# A nanobody against an archaeal zinc ribbon protein

We began with a nanobody seated against the ChsH2 rubredoxin-like zinc ribbon domain-containing protein of a Thorarchaeota archaeon, possibly just one domain of it. Every structure and effect here was computed from predicted binding interfaces, not measured.

Target: MSNIRIKASKCQECDKVIVPPRDLCPYCRHKSTGTNLIELRNEGEVLSFTELHKPPEGFNSPLKMALVKLEYDAVVLCLGAEDFNSQVEIGSLVNLTYDSEGRVRFSLE

Starting nanobody: QVKLEESGGGLVQAGGSLRLSCAASERIDSALLMAWFRQAPGAEREFVAVIIPIFDATYYADSVKGRFTISRDNAKVTVYLQMNNLKREDTAVYFCAVGLPGYGFVDPEDYDYWGQGTQVTVSS

Here is the predicted structure of the unmutated complex.
Amino acid sequence: MSNIRIKASKCQECDKVIVPPRDLCPYCRHKSTGTNLIELRNEGEVLSFTELHKPPEGFNSPLKMALVKLEYDAVVLCLGAEDFNSQVEIGSLVNLTYDSEGRVRFSLE
Amino acid sequence: QVKLEESGGGLVQAGGSLRLSCAASERIDSALLMAWFRQAPGAEREFVAVIIPIFDATYYADSVKGRFTISRDNAKVTVYLQMNNLKREDTAVYFCAVGLPGYGFVDPEDYDYWGQGTQVTVSS
């Protein structure tokens, strides 16, 4: 288990957990209810996965992408770790890290 | 450079409907995020809806969920926002945005290309 924690916030109105953390919930923002800062375990489950062999400009090919579910059903769109060569499927357990640009990356546990 | 142009805004009575369109100057890669944001005077841009086409996933702000629908055309050059049962609090300039994948998808900082906006005004 790594010591990395994923920073998030929990909406005081709808209880949704938001990554990255925000002072106002982007889902129920009009109610002006604030959020509480929390930290999540960096472990998640892959909801969807794909590889792009012709990715947008600025990304190395192939670009691996996933939607990952974390604690409290928080969902993060993340890229594969830069040295990630393993096959991933829906339901795979992954660990999340931050890269040098602040993006969230996943790798198999 | 991708250019985005919004259209379909205007004046509408509460309870009415509008359909916003966002035309892109070129095909938008399915790996890219496509979203609508809105901004009332004196406020920051707030999230309305996003489509993540490669995963066929959509997310909505709670204030619009069940009333608004984001979609795109098959040619991948137009993003739509169907707005039903409009309320006075929906009055804002609506912005179309396209972003690179990489982290979140509900914040303005997640998006790289923006349109100039289209005004939606809901009268009582």

Numbering runs sequentially along each chain, without an antibody scheme. The nanobody's CDR2 rested Phe55 on the target's strands, around Thr50, Met65 and Leu77. In CDR3, Tyr103 paired backbones with target Leu77, and Asp107 formed a salt bridge with target Arg22. Framework Phe47 lay against target Pro26 and Tyr27.

Each round made replacements in the parent, the best nanobody so far.

## Round 1: Gly102Tyr

Gly102Tyr was predicted to be deleterious. This CDR3 glycine had only grazed target Leu77, Leu79, Arg103 and Val104. The tyrosine variant could not be placed reliably, leaving the cause open.

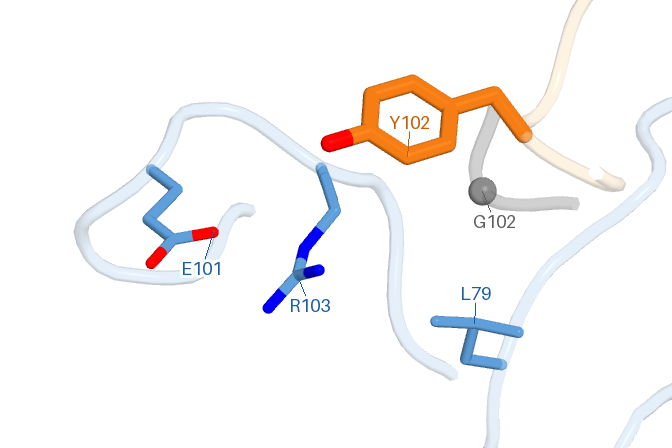
Gly102Tyr near target Leu79, Glu101 and Arg103, with the old side chain gray, the new one orange and target residues blue. Dashes in these pictures mark polar contacts in a single prediction; the discussion ignores those that don't recur across predictions.

## Round 2: Tyr59Val

Tyr59Val, in CDR2, brought a predicted loss. The tyrosine had brushed target Leu67 and Val75. A shorter valine might not reach them, though its placement was uncertain.

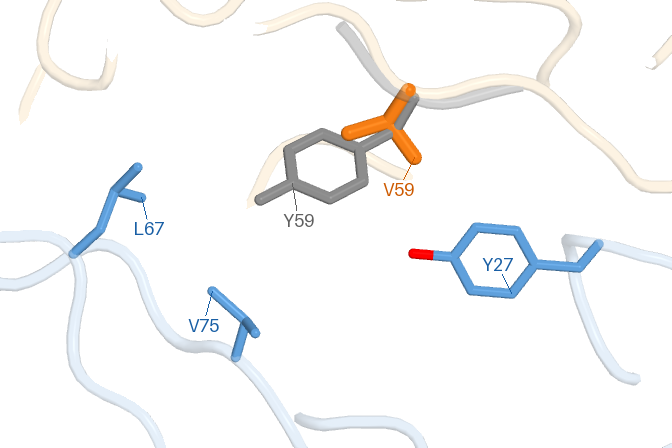
Tyr59Val, overlaid on the parent's pose, near target Tyr27, Leu67 and Val75.

## Round 3: Phe55Tyr and Gly102Pro

Together, Phe55Tyr and Gly102Pro were predicted to be deleterious. Tyrosine brought a hydroxyl to the largely nonpolar patch around target Met65, Leu67 and Leu77, while proline restricted the CDR3 backbone. Either might have hurt, and no dependable pose emerged.

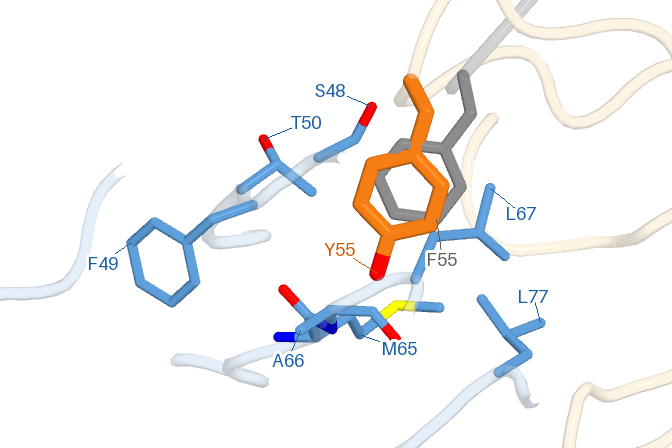
Phe55Tyr among target Ser48, Thr50, Met65, Leu67 and Leu77.

## Round 4: Ile52Thr, Phe55Tyr and Tyr103Phe

A predicted loss followed Ile52Thr, Phe55Tyr and Tyr103Phe. Ile52 had skimmed target Leu67, and Tyr103 had leaned on target Pro20. CDR2 became more polar while CDR3 shed a hydroxyl, but the uncertain structure singled out neither.

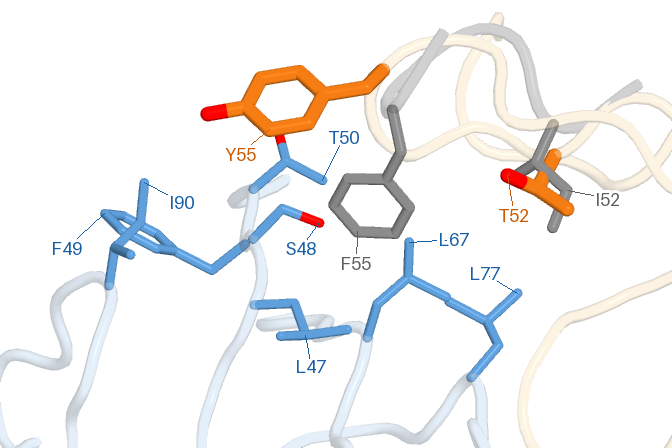
Phe55Tyr and Ile52Thr near target Phe49, Thr50, Leu67 and Leu77.

## Round 5: Gly104Met

Gly104Met was predicted to be neutral, so the parent stayed. The glycine had lain at the edge of target Val19 and Pro20. Whether methionine reached these nonpolar neighbors was unclear.

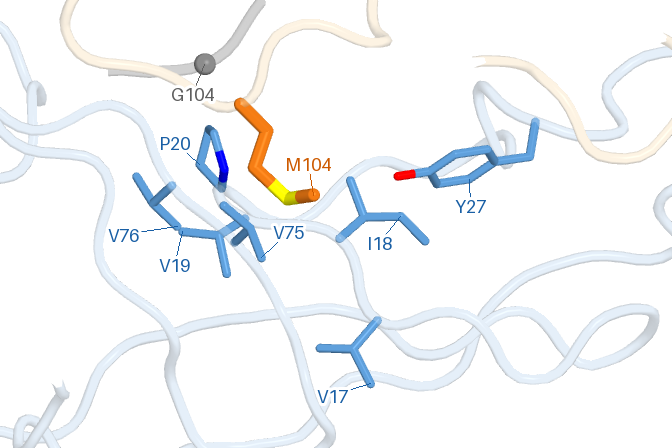
Gly104Met near target Val19, Pro20, Tyr27 and Val76.

## Round 6: Phe55Gly and Tyr103Asp

Combining Phe55Gly with Tyr103Asp gave a predicted loss. It removed the ring covering the target's strands and put a charge where tyrosine had met target Pro20. Both plausibly cost nonpolar packing, although the pose was unreliable.

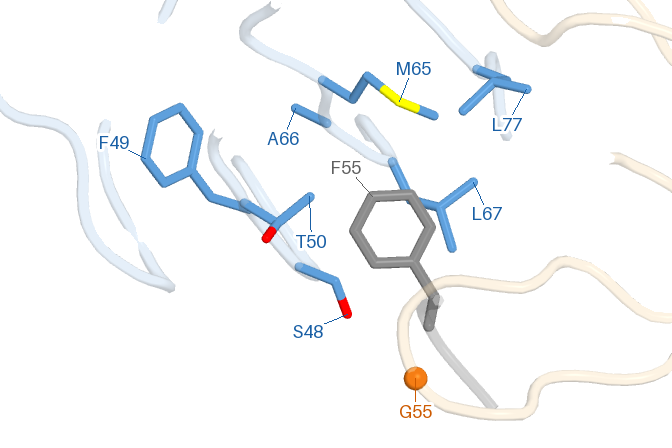
Phe55Gly, overlaid on the parent's pose, near target Thr50, Met65 and Leu77.

## Round 7: Ile52Tyr and Tyr103Leu

Ile52Tyr with Tyr103Leu was predicted to be deleterious. One enlarged a side chain beside target Leu67, and the other shortened the one against target Pro20. Without a trustworthy structure, neither could be blamed.

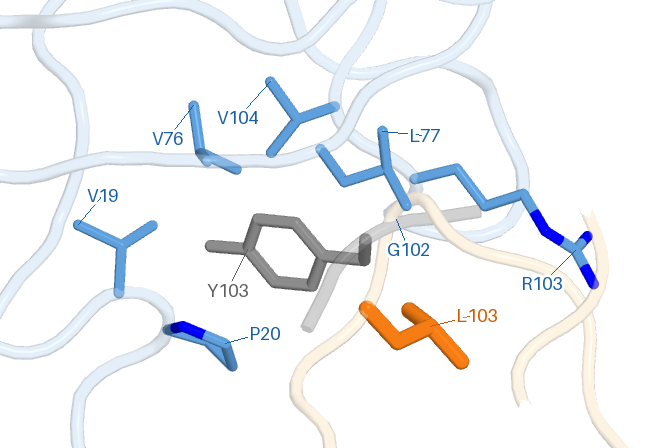
Tyr103Leu near target Val19, Pro20, Val76 and Val104.

## Round 8: Gly102Glu

For Gly102Glu, the result was a predicted loss. Glutamate might pair with nearby target Arg103, but it would also bring charge toward target Leu77 and Leu79. The model was too uncertain to show either.

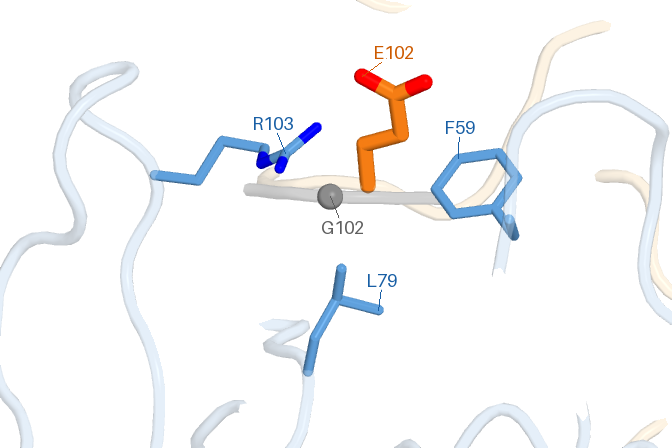
Gly102Glu near target Phe59, Leu79 and Arg103.

## Round 9: Phe55Tyr and Asp107Glu

Phe55Tyr and Asp107Glu were jointly predicted to be deleterious. Glutamate kept the charge that had paired with target Arg22, on a longer arm, but the pose was unresolved. Every variant with Tyr55 had fallen behind, though always with other replacements present.

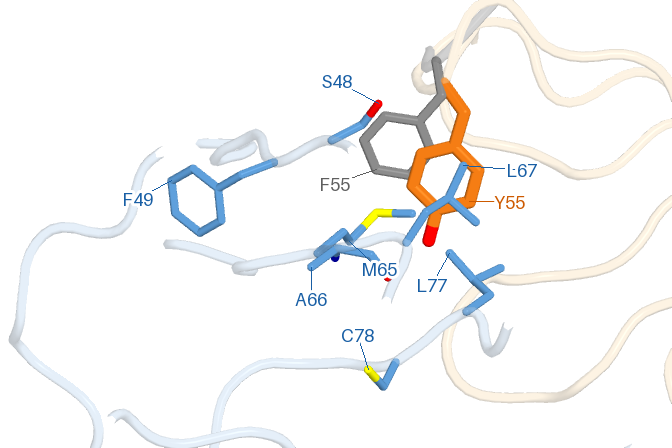
Phe55Tyr, overlaid on the parent's pose, near target Phe49, Met65 and Leu77.

## Round 10: Tyr103Ile

Tyr103Ile came out neutral in the prediction and was not kept. Tyrosine's hydrogen bond to target Leu77 had used its backbone, which isoleucine could also offer. That might explain the tolerance, though the new contacts were uncertain.

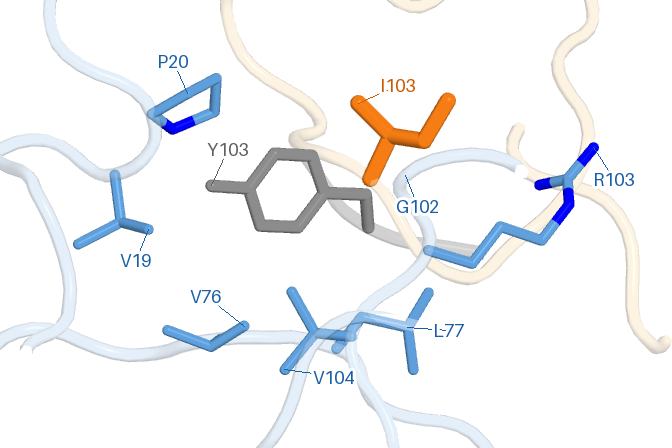
Tyr103Ile near target Pro20, Val76, Leu77 and Val104.

## Round 11: Pro101Tyr and Tyr103Met

Pro101Tyr with Tyr103Met produced a large predicted gain and became the parent. Proline had touched target Phe59 and Met65, whereas tyrosine spanned target Met65, Leu79 and Arg103. Met103 kept the backbone bond and the contact with target Pro20, adding target Val104. Framework Phe47 also gained a backbone bond to target Pro26, while CDR1 traded contacts. Broader packing probably helped, but the credit belonged to the pair.

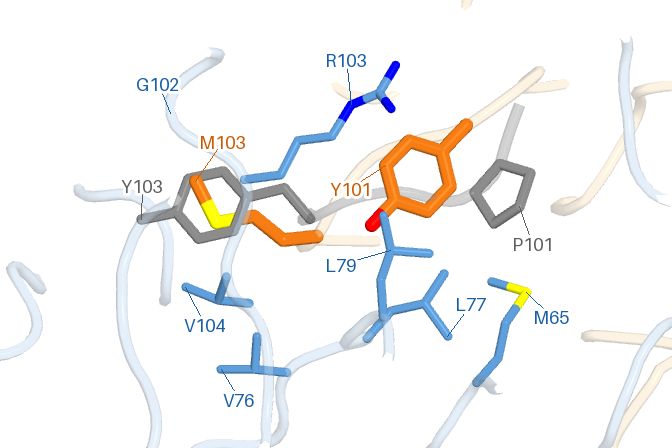
Tyr103Met and Pro101Tyr near target Met65, Leu77, Leu79, Arg103 and Val104.

## Round 12: Leu32Trp, Phe55Met and Met103Tyr

Leu32Trp, Phe55Met and Met103Tyr were predicted to be strongly deleterious. In CDR1, tryptophan extended leucine's reach to target Pro56, Phe59 and Leu79. Met55 gave up target Leu77, and Tyr103 added target Val19. Meanwhile, framework Phe47 lost its backbone bond and its contact with target Tyr27. The bulky tryptophan may have shifted the nanobody's seating.

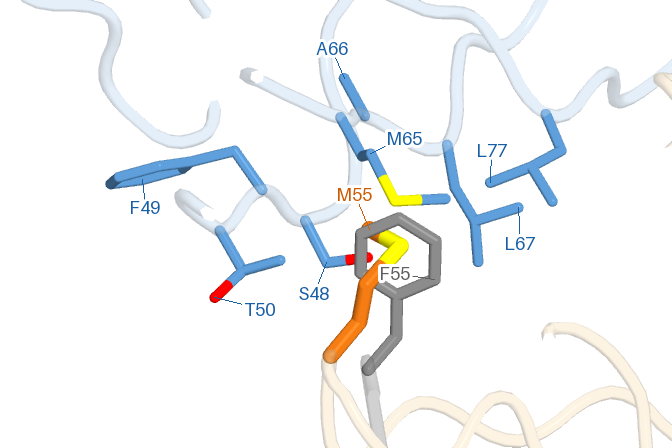
Phe55Met near target Ser48, Thr50, Met65, Leu67 and Leu77.

## Round 13: Phe55Met, Gly102His and Met103Tyr

Phe55Met, Gly102His and Met103Tyr were predicted to be beneficial, and all were carried forward. Met55 left target Ser48 and Phe49 but held Thr50, Met65, Ala66, Leu67 and Leu77. Its neighbor Ile54 gained a backbone hydrogen bond to target Thr50, and Tyr103 again reached target Val19.

Compared with round 12, this variant kept Leu32 and added His102, so either difference could have reversed the outcome. Histidine only grazed target Leu77, and its contacts did not explain why it was tolerated when other replacements there had fallen behind.

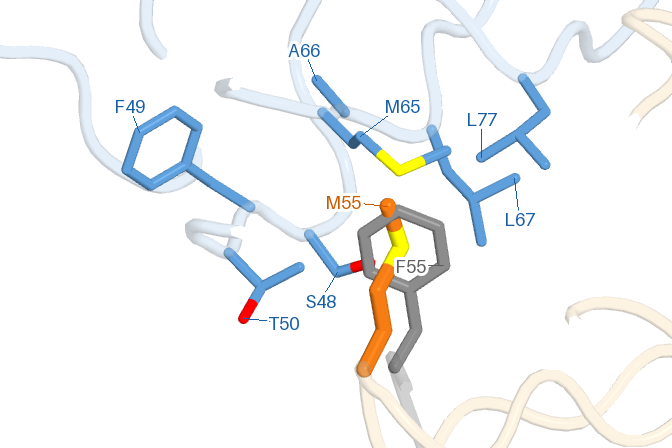
Phe55Met among target Thr50, Met65, Ala66, Leu67 and Leu77.

## Round 14: Leu32Ile and Tyr101Phe

A large predicted loss came with Leu32Ile and Tyr101Phe. Ile32 loosened leucine's contact with target Met65. In this parent, Tyr101 hydrogen-bonded to the backbone of target Leu77. Phenylalanine, lacking the hydroxyl, lost that bond and the packing on target Leu77 and Arg103, while picking up Phe59. The hydroxyl may have anchored the ring, though it was not tested alone.

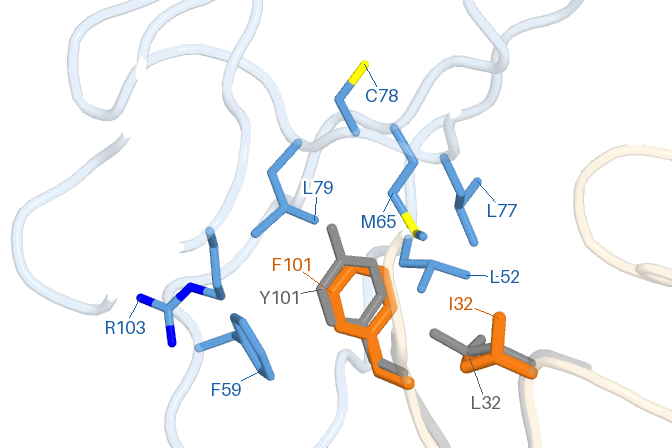
Tyr101Phe and Leu32Ile near target Phe59, Met65, Leu77 and Leu79.

## Round 15: Tyr103Val, Phe105Leu and Val106Ile

Tyr103Val, Phe105Leu and Val106Ile were predicted to be markedly deleterious. Val103 kept the backbone bond but exchanged target Val19 and Pro20 for Val76. Phe105 had covered target Leu67, Val75 and Val76, whereas leucine made only glancing contacts. Ile106 stayed on target Pro26 and Tyr27, yet the framework's hold there weakened. Thinner packing across these sites was a plausible cause.

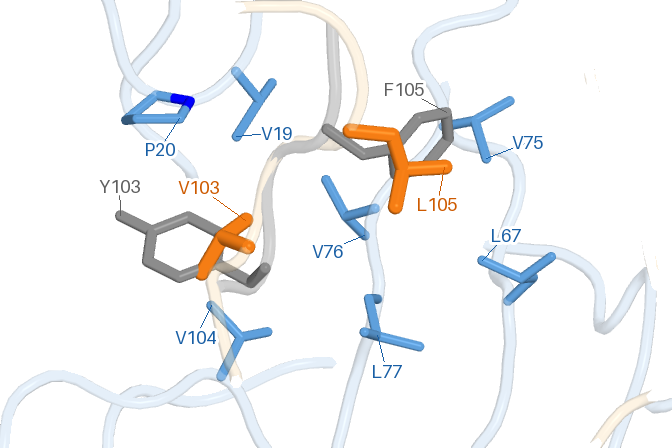
Tyr103Val and Phe105Leu near target Val19, Pro20, Leu67, Val75 and Val76.

## Round 16: Leu32Met and Phe105Tyr

Leu32Met plus Phe105Tyr led to a large predicted loss. Methionine altered the shape facing target Met65, and tyrosine brought a hydroxyl toward nonpolar target Leu67, Val75 and Val76. Burying it could be costly, but no reliable pose supported that explanation.

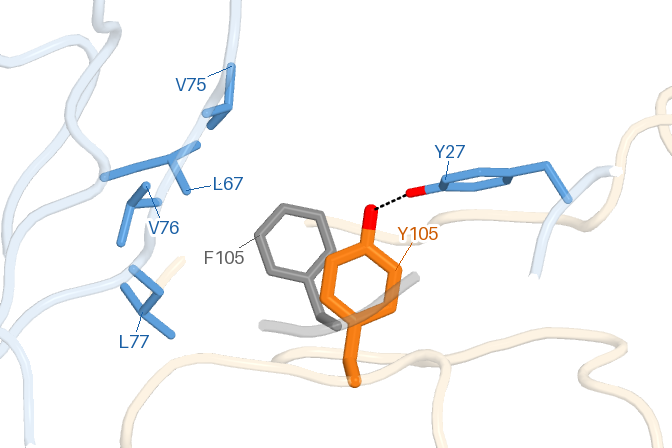
Phe105Tyr near target Tyr27, Leu67, Val75 and Val76.

## Round 17: Met55Ser

Alone, Met55Ser was predicted to be strongly deleterious. Serine retained target Thr50 but lost Met65, Ala66, Leu67 and Leu77. The nanobody's Ile54 also lost its hydrogen bond, and Tyr101 slipped off target Met65. A small polar side chain apparently left this patch uncovered and its neighbors unsupported.

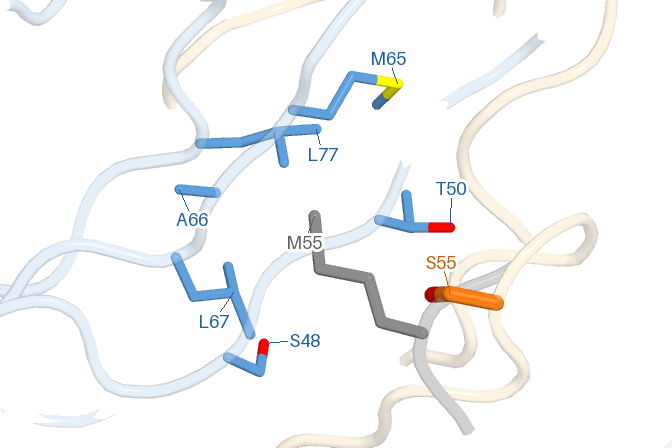
Met55Ser near target Thr50, Met65, Ala66, Leu67 and Leu77.

## Round 18: Tyr101Gln and Val106Thr

Tyr101Gln and Val106Thr together gave a large predicted loss. Glutamine could still form hydrogen bonds but lacked the ring that had covered target Met65, Leu77 and Leu79. Threonine added polarity against target Pro26 and Tyr27. Both may have eroded packing, though the pose was uncertain.

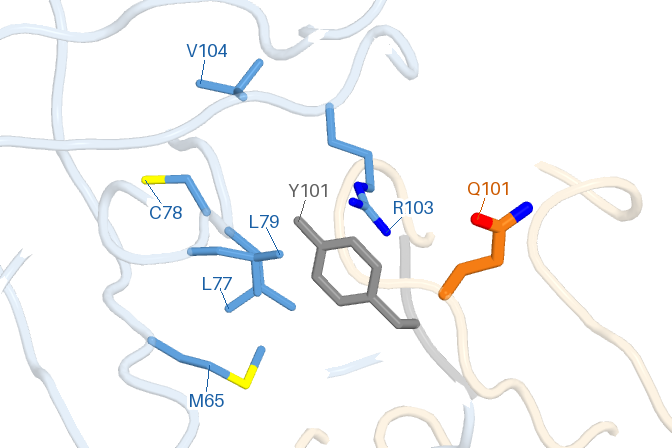
Tyr101Gln near target Met65, Leu77, Leu79 and Arg103.

## Round 19: Phe105Ile

Phe105Ile was predicted to be beneficial and was kept. Isoleucine held target Val75 and exchanged Leu67 and Val76 for Leu77. Tyr103 took up target Val76, while Met55 released target Leu67 and gained a backbone hydrogen bond to target Ser48. The compact side chain may have let its neighbors settle. Leucine had made poorer contact here, hinting that branching mattered, although it had come with other replacements.

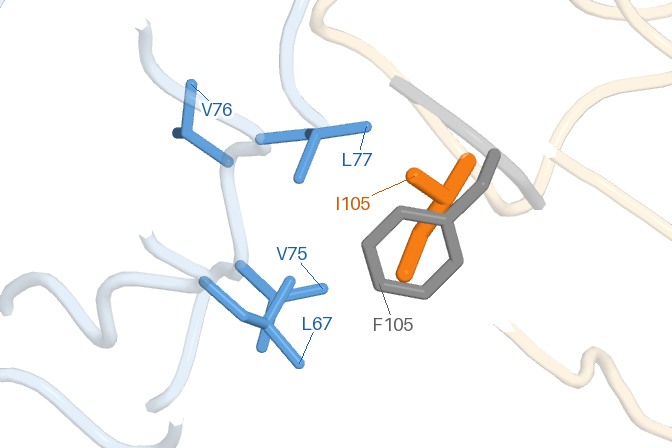
Phe105Ile near target Leu67, Val75, Val76 and Leu77.

## The resulting design

The best design came from round 19, with a confidently modelled interface and a large predicted gain over the start. It carried Phe55Met, Pro101Tyr, Gly102His and Phe105Ile, with position 103 back at tyrosine.

Final nanobody: QVKLEESGGGLVQAGGSLRLSCAASERIDSALLMAWFRQAPGAEREFVAVIIPIMDATYYADSVKGRFTISRDNAKVTVYLQMNNLKREDTAVYFCAVGLYHYGIVDPEDYDYWGQGTQVTVSS

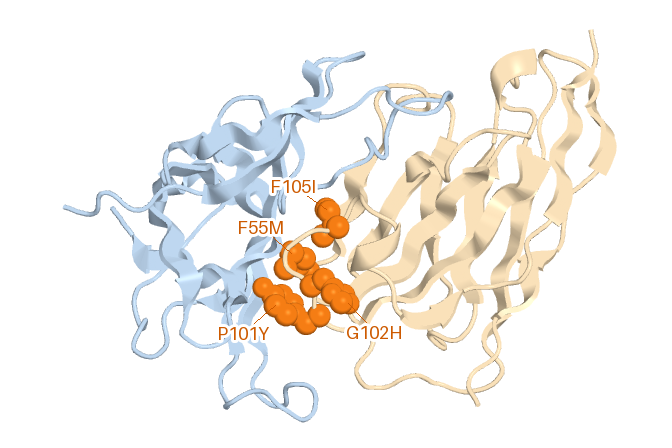
The whole final complex, with the target pale blue, the nanobody pale orange and side chains differing from the start as orange spheres.

## What this target wants from a binder

The predictions favored covering the target's nonpolar strands around Met65 and Leu77, with hydrogen bonds to hold that packing in place. On the nanobody, this meant a sizeable nonpolar residue such as methionine at 55, tyrosine at 101 for its ring and hydroxyl, and isoleucine at 105. Position 103 paired backbones with target Leu77, and tyrosine or methionine there also reached target Pro20.

Around that core, the favored design kept Leu32 against target Met65, and Phe47 and Val106 against target Pro26 and Tyr27. Its acidic Asp107, Glu109 and Asp110 met target Arg22, and Asp62 met target Lys16.

The predictions argued against serine at nanobody position 55, valine at 59, and tyrosine or glutamate at 102. More tentatively, since these came in combinations, they discouraged replacing Leu32 or Tyr101 and adding a hydroxyl to the rings at 55 or 105. They favored extra packing that left the framework seated on the target's loop.